User: The target is a glutaredoxin family protein from Bacillales: MENQKVEIYTTKTCPDCKAAKEFLSSHSISYIENDIEDDSKNMDNLIALTGKHIVPTIKFGDEVFIGFSINREKIESLLT
The starting antibody Fv is: VH: QVQLVESGGGLIQPGGSLRLSCAVSGFTVSKYIMTWVRQAPGKGLEWVSVIFLAGSTYYADSVVGRFTISRDNSKNTLYLQMNSLRAEDTAVYYCASSVFRSFSFTSFDYWGQGTLVTVSS VL: DIQMTQSPSTLSASVGDRVTITCRASQSIDIYLAWYQQKPGKAPKLLIYDASNLQSGVPSRFSGSGSGTEFTLTISSLQPDDFATYYCQQGFEVIKITFGQGTKVDIK

Structure prediction before any mutation:
């Protein structure tokens, strides 16, 4: 997992997005932030990935989590 | 003032082709999510196709492989190319747009008045 | 695909009545539900987005509620302008948008 590419799709005012970023940083996980309000390609990529507009969406390699807090336990299990 | 104006409808035989146009004014066509929705006479609304901000496209199962959504930014126009038309494609075709509001773009804020396509032998 | 089922299909009501229309989703769509009004020969008009938010310019007698699989549109006191067909629409699966079959509100 430490060598997996991690991407997060976010908006500026999303509380669960803030929680997700704090979680990743606290575990020393580098990630690419794709803010969907800043770039229309980030929105199209999120839609292609999930068929939904839900943030945060977190991609750990090939694993995709729609929502952080609802998936926190599953995400933690990947880090062990 | 936002305005969407559809054109290109008419009577066509089964197996024929038509291209619908939606002339957009009041905003730039590439800055909104653009959608085609149809309504058969006396029936409900049916989503047909969408083009997203960066150009990704998606289609209803009933039209995939036969219809193509596109846009021309220089003419500020949305298109629907309809090939291999069938009787069940008979409907009023609306273009509609969704504005991005915070995180919500899942509703259709603006609609044209529609153009009628009749597929009949 | 997410199926949207409206009830009733038709209702008759008088001016001043409280009208409630229900929309049920075949799976949870969170709050991503819109309501539209359509009059004969006209395009649909957005009333409510994200289950409960009133679109600008829509009279306050219209309200929406619900989340998950069950949603309602309420007209608190029906007016002559409100006789129309109403549609719900899910926006959860944005690459396969679906509508309810419609509810026609007729004069009693």
Where does it sit?

Advisor: It covers a helical stretch of the target, including M43, D44 and I47, and nearby loops, notably G51 to I54. Heavy-chain CDR-H2 hydrogen-bonds to target D44, CDR-H3 lies against target M43 and H53, and light-chain CDR-L3 meets target G51 and K52. Numbering runs sequentially along each chain. The structures and outcomes are all predictions, with no affinity measurements behind them.

User: How does a candidate with heavy-chain F52H, A54L and F105K fare?

Advisor: It is far inferior by the score. Originally, heavy-chain F52 and F105 both touch target I47, while heavy-chain A54 nestles against target S40, K41 and D44. The candidate cannot be placed reliably, so its contacts are unknown. Polar groups on a hydrophobic patch, or crowding against the helix, could be responsible.

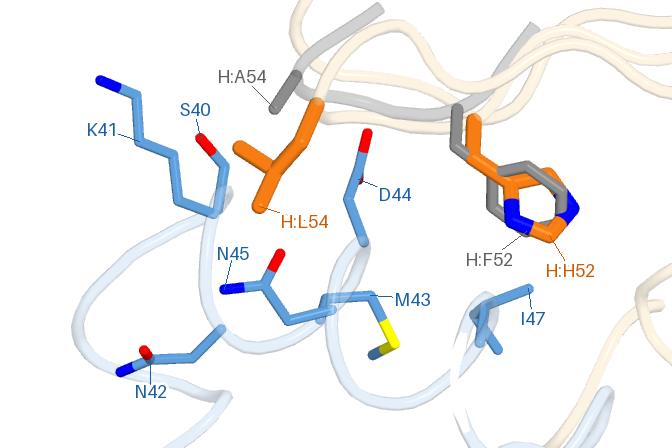
Heavy-chain A54L and F52H overlaid on the earlier pose near target D44 and I47, with old side chains gray, new ones orange and target residues blue. The close-ups each come from a single predicted structure, whose polar contacts are dashed; only those that persist from model to model count as bonds in the text.

User: What about heavy-chain L53Y, S56K and S102A?

Advisor: By the score, this is far inferior to the start. Heavy-chain L53 normally rests on target S40, and heavy-chain S56 hydrogen-bonds to target D44; heavy-chain S102 has no steady partner. No dependable pose emerges, but lysine may fit that aspartate less well than a short hydroxyl, despite its opposite charge.

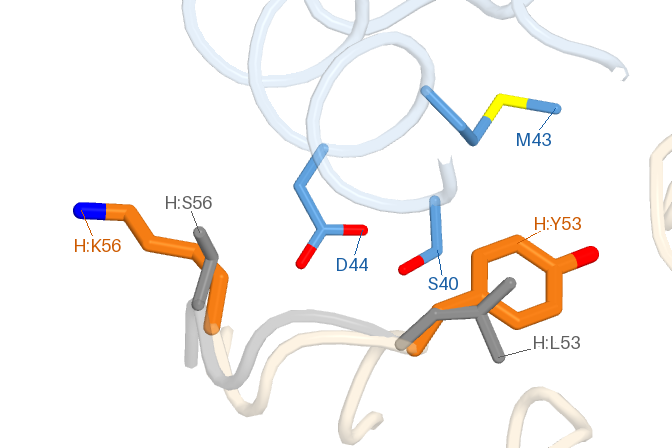
Heavy-chain L53Y and S56K beside target S40, M43 and D44.

User: And heavy-chain F52L with light-chain G91A?

Advisor: The score is about level, so the start remains the working design. Leucine keeps the contact with target I47 and adds D44, suggesting an aromatic ring is optional here. Light-chain A91, like glycine, only grazes target H53. Elsewhere, heavy-chain F103 leaves target T11 and heavy-chain F105 leaves target H53.

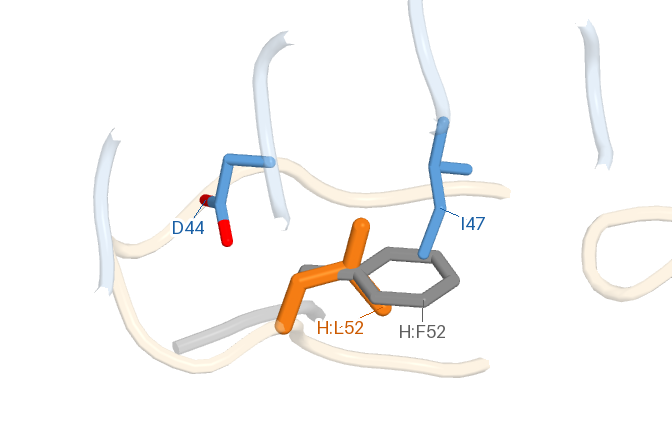
Heavy-chain F52L with target D44 and I47.

User: What happens with heavy-chain A54Y and F105W plus light-chain V94W?

Advisor: That candidate scores as far inferior, and its placement is uncertain. Light-chain V94 ordinarily touches target I47 and shares a backbone hydrogen bond with target G51. All three swaps enlarge residues already against the target, so crowding is plausible, though none can be singled out.

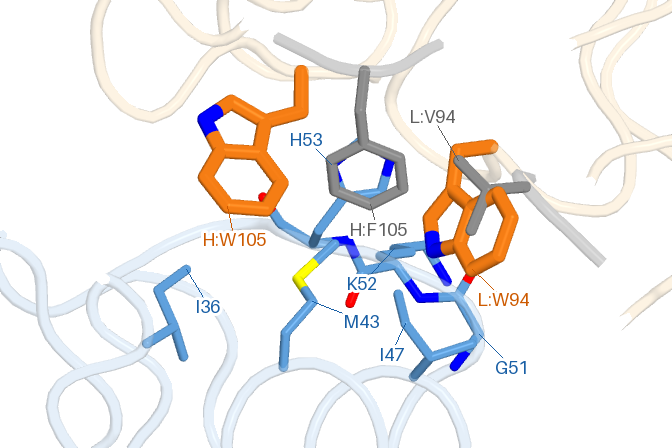
Light-chain V94W and heavy-chain F105W near target M43, I47, G51 and H53.

User: How about heavy-chain F52L, F103S and F105W?

Advisor: It roughly ties by the score and is not kept. Leucine again touches target D44 and I47. Heavy-chain S103 trades the ring's packing on target T11 for a backbone hydrogen bond to target H53. Tryptophan retains phenylalanine's contacts with target M43, I47 and H53, so that bulk appears tolerable in this setting.

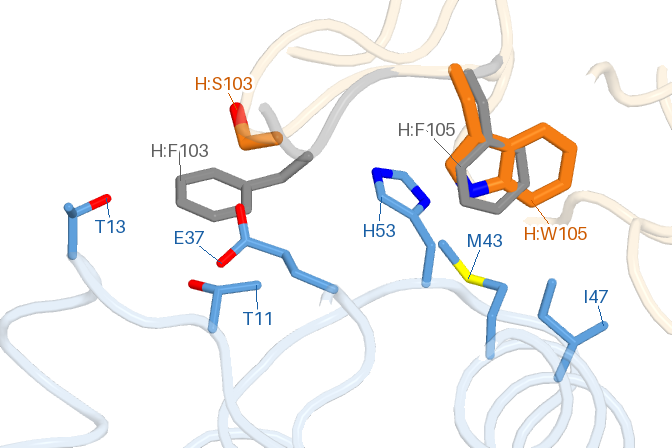
Heavy-chain F105W and F103S with target T11, M43, I47 and H53.

User: What do heavy-chain Y32Q and F52Y with light-chain I95K give?

Advisor: A superior candidate by the score, which becomes the working design. Light-chain I95 touches only target G51; lysine also lies along target I47 and A48 and hydrogen-bonds to the A48 backbone. Its long carbon chain and polar tip may suit this spot, although the swap is not isolated. Heavy-chain Y52 stays on target I47, and heavy-chain position 32 has no steady contact either way. Heavy-chain I33 and L53 also reach target M43, while heavy-chain F103 leaves target T11.

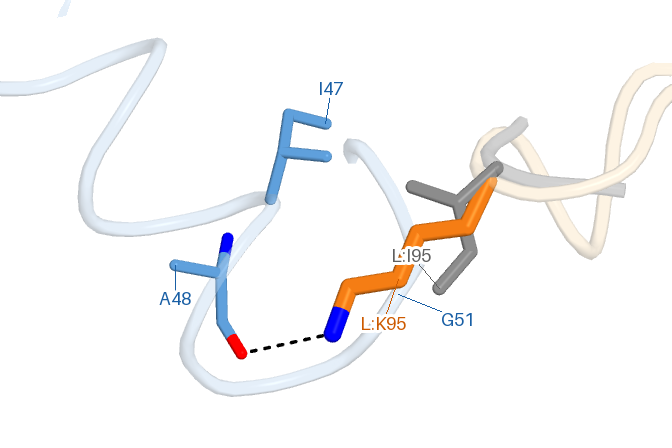
Light-chain I95K beside target I47, A48 and G51.

User: From there, what about heavy-chain A54Y, S56E and S102R?

Advisor: The result is far inferior by the score. Tyrosine keeps alanine's contacts without adding any. Glutamate loses serine's side-chain hydrogen bond to target D44 and probably introduces charge repulsion. Arginine drops the hydrogen bond that heavy-chain S102 makes to target E37 in the working design.

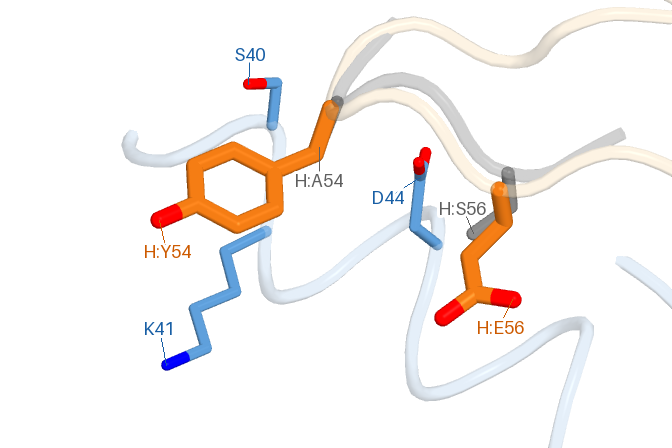
Heavy-chain A54Y and S56E with target S40, K41 and D44.

User: And heavy-chain F105I with light-chain I97Y?

Advisor: This pair is superior by the score, and both swaps carry forward. In CDR-H3, isoleucine keeps phenylalanine's contacts with target M43 and H53 but gives up I36. Light-chain position 97 has no stable target contact before or after, and heavy-chain I33 and L53 lose target M43. The contacts do not explain the gain.

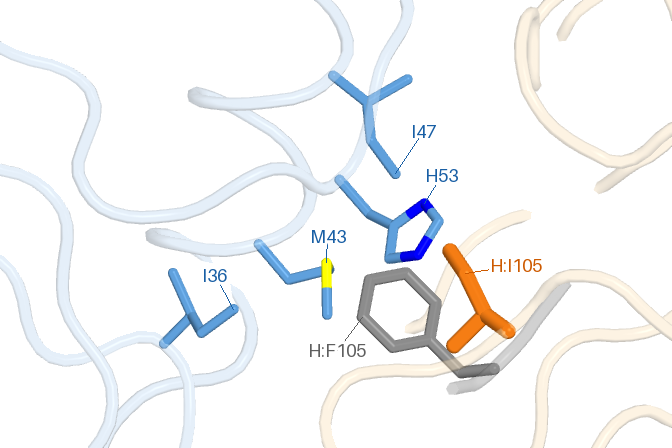
Heavy-chain F105I near target I36, M43, I47 and H53.

User: How do heavy-chain S56T and light-chain Y32F and V94T compare?

Advisor: Together they score as far inferior. Heavy-chain T56 preserves the bonds to target D44, and light-chain F32 keeps target H53 while adding I54. Light-chain T94 gains a hydrogen bond to the target G51 backbone but stops packing against K52. A hydroxyl beside target I47 might be costly, yet these modest changes hardly account for so large a drop.

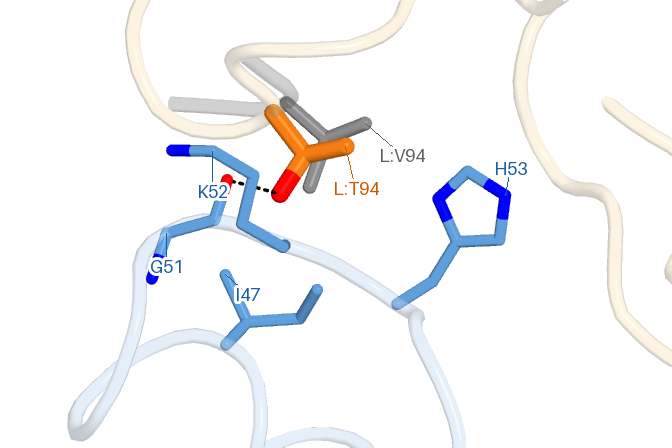
Light-chain V94T with target I47, G51 and K52.

User: What about heavy-chain Y58V with light-chain Y32L and F92A?

Advisor: By the score it is far inferior, and no trustworthy pose results. In the working design, heavy-chain Y58 covers target I47, light-chain Y32 meets target H53, and light-chain F92 lies on target K52 and I54. Shrinking all three rings probably removes useful packing surface.

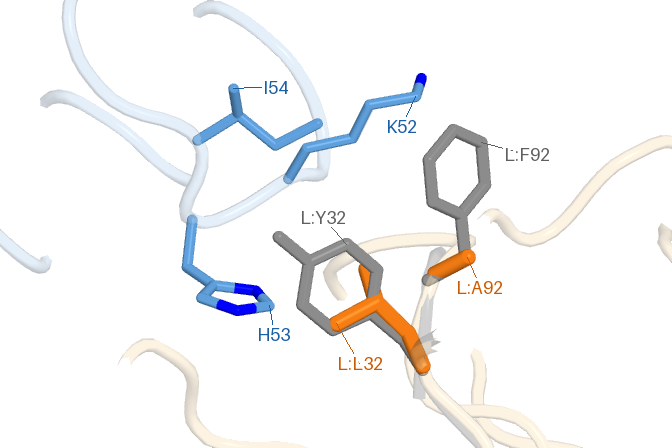
Light-chain F92A and Y32L overlaid on the earlier pose by target K52, H53 and I54.

User: And heavy-chain F100S, S104L and I105L?

Advisor: This CDR-H3 candidate is far inferior by the score. Serine loses phenylalanine's packing against target E37 and M43, although heavy-chain F103 picks up both. Heavy-chain L104 loses a faint contact with target H53, while heavy-chain L105 keeps target M43 and H53. Losing a hydrophobic side chain at heavy-chain position 100 is one possible cause.

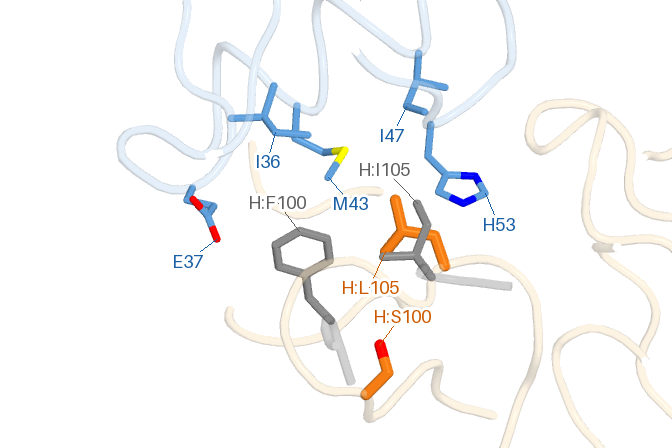
Heavy-chain I105L and F100S near target E37, M43 and H53.

User: What comes of light-chain G91S, F92I and K95V?

Advisor: The score marks it as inferior. Light-chain S91 still skims target H53, and light-chain I92 retains target K52 and I54. Valine, however, touches only target G51, forfeiting lysine's packing on target I47 and A48 and its hydrogen bond. That fits the idea that reach matters at light-chain position 95.

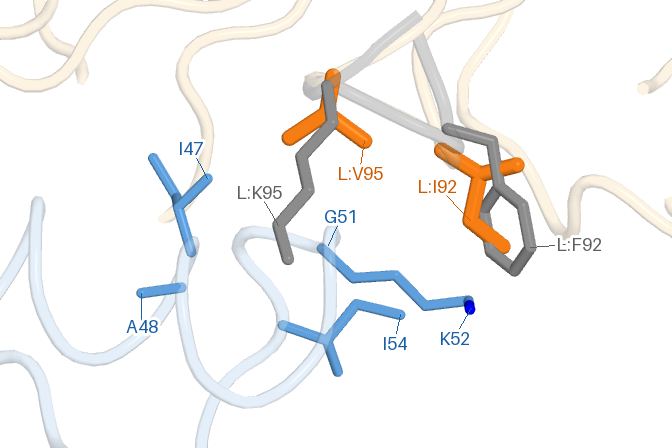
Light-chain F92I and K95V with target I47, A48, G51, K52 and I54.

User: How about heavy-chain A54H and S56R?

Advisor: They are far inferior by the score. Histidine adds a hydrogen bond to the target K41 backbone, and arginine reaches target N45 and A48. But serine's hydrogen bonds to target D44 disappear, and heavy-chain Y58 loses target I47. The new contacts seem a poor exchange.

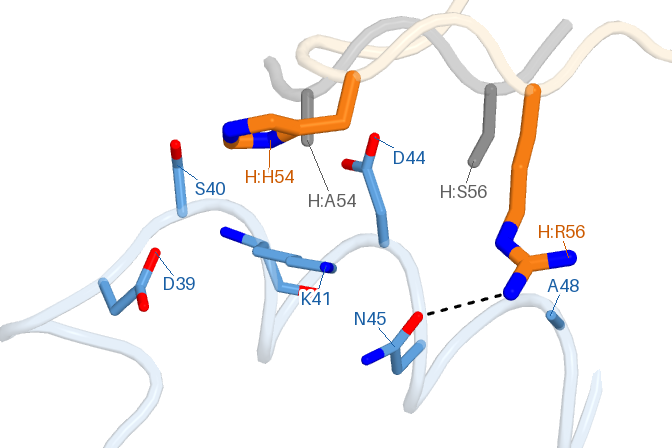
Heavy-chain A54H and S56R beside target K41, D44, N45 and A48.

User: What about heavy-chain I33P, F100L and T106I?

Advisor: This candidate is superior by the score and becomes the working design. Proline in CDR-H1 brushes target M43, where isoleucine has no steady contact. Leucine keeps target M43 but releases E37, and heavy-chain I106 packs against target H53, which threonine only grazes. Heavy-chain Y52 and L53 gain target M43, and heavy-chain S102 hydrogen-bonds to target T11. Meanwhile, heavy-chain I105 loses its contacts and light-chain Y32 leaves target H53. Hydrophobic repacking may explain the gain, with no single swap isolated.

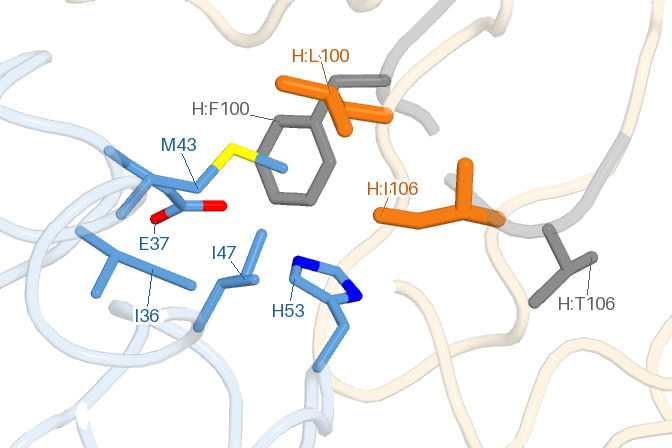
Heavy-chain F100L and T106I near target E37, M43 and H53.

User: And heavy-chain Y52K and A54N with light-chain E93Q?

Advisor: Far inferior by the score, with no reliable placement. The swaps replace the ring on target M43 and I47 with a charged side chain, enlarge the alanine beside target D44, and neutralize the salt-bridge partner of target K52. Any of these could contribute.

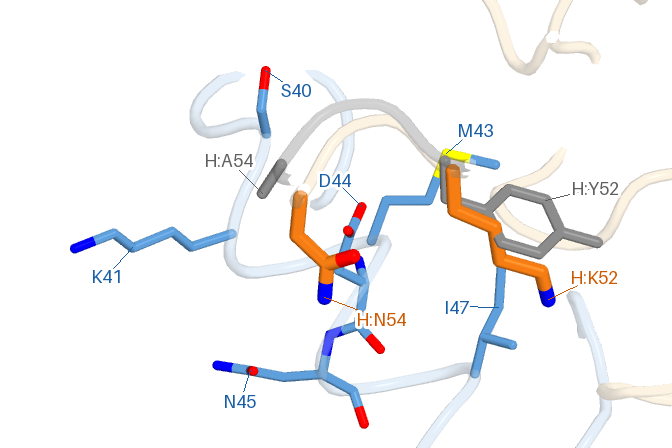
Heavy-chain Y52K and A54N overlaid on the earlier pose near target M43, D44 and I47.

User: Which design is best overall?

Advisor: The one carrying heavy-chain Y32Q, I33P, F52Y, F100L, F105I and T106I with light-chain I95K and I97Y. It is far superior to the start by the score, and its interface is confidently predicted.
Its sequence is: VH: QVQLVESGGGLIQPGGSLRLSCAVSGFTVSKQPMTWVRQAPGKGLEWVSVIYLAGSTYYADSVVGRFTISRDNSKNTLYLQMNSLRAEDTAVYYCASSVLRSFSIISFDYWGQGTLVTVSS VL: DIQMTQSPSTLSASVGDRVTITCRASQSIDIYLAWYQQKPGKAPKLLIYDASNLQSGVPSRFSGSGSGTEFTLTISSLQPDDFATYYCQQGFEVKKYTFGQGTKVDIK

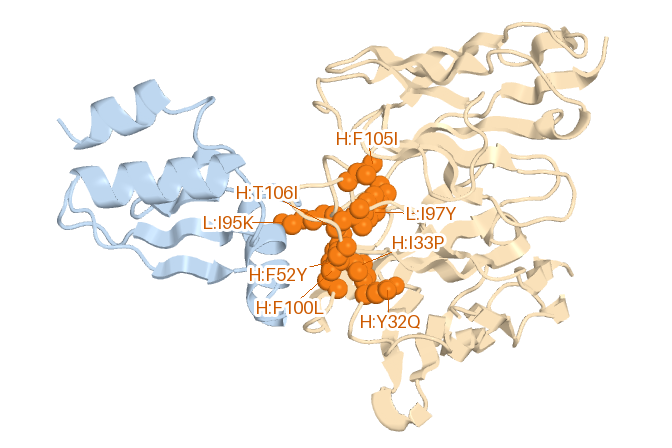
The final complex, with the target pale blue, the binder pale orange and side chains that differ from the start as orange spheres.

User: What does this target want from a binder?

Advisor: The predictions favor a compact CDR-H2 around target D44, with backbone hydrogen bonds from heavy-chain positions 53 to 56 and small side chains at heavy-chain A54 and S56. They favor hydrophobic cover for target M43 and I47 from heavy-chain Y52, L53, Y58 and L100 and light-chain V94, and for target H53 from heavy-chain I106. Light-chain Y32 and F92 supply rings against target I54, light-chain E93 pairs its charge with target K52, and the long light-chain K95 reaches the target A48 backbone.

They disfavor candidates that enlarge heavy-chain positions 54 or 56, put strongly polar groups on the hydrophobic patch, or shrink several contacting rings at once. Because the swaps come in groups, these preferences for individual positions remain inferences.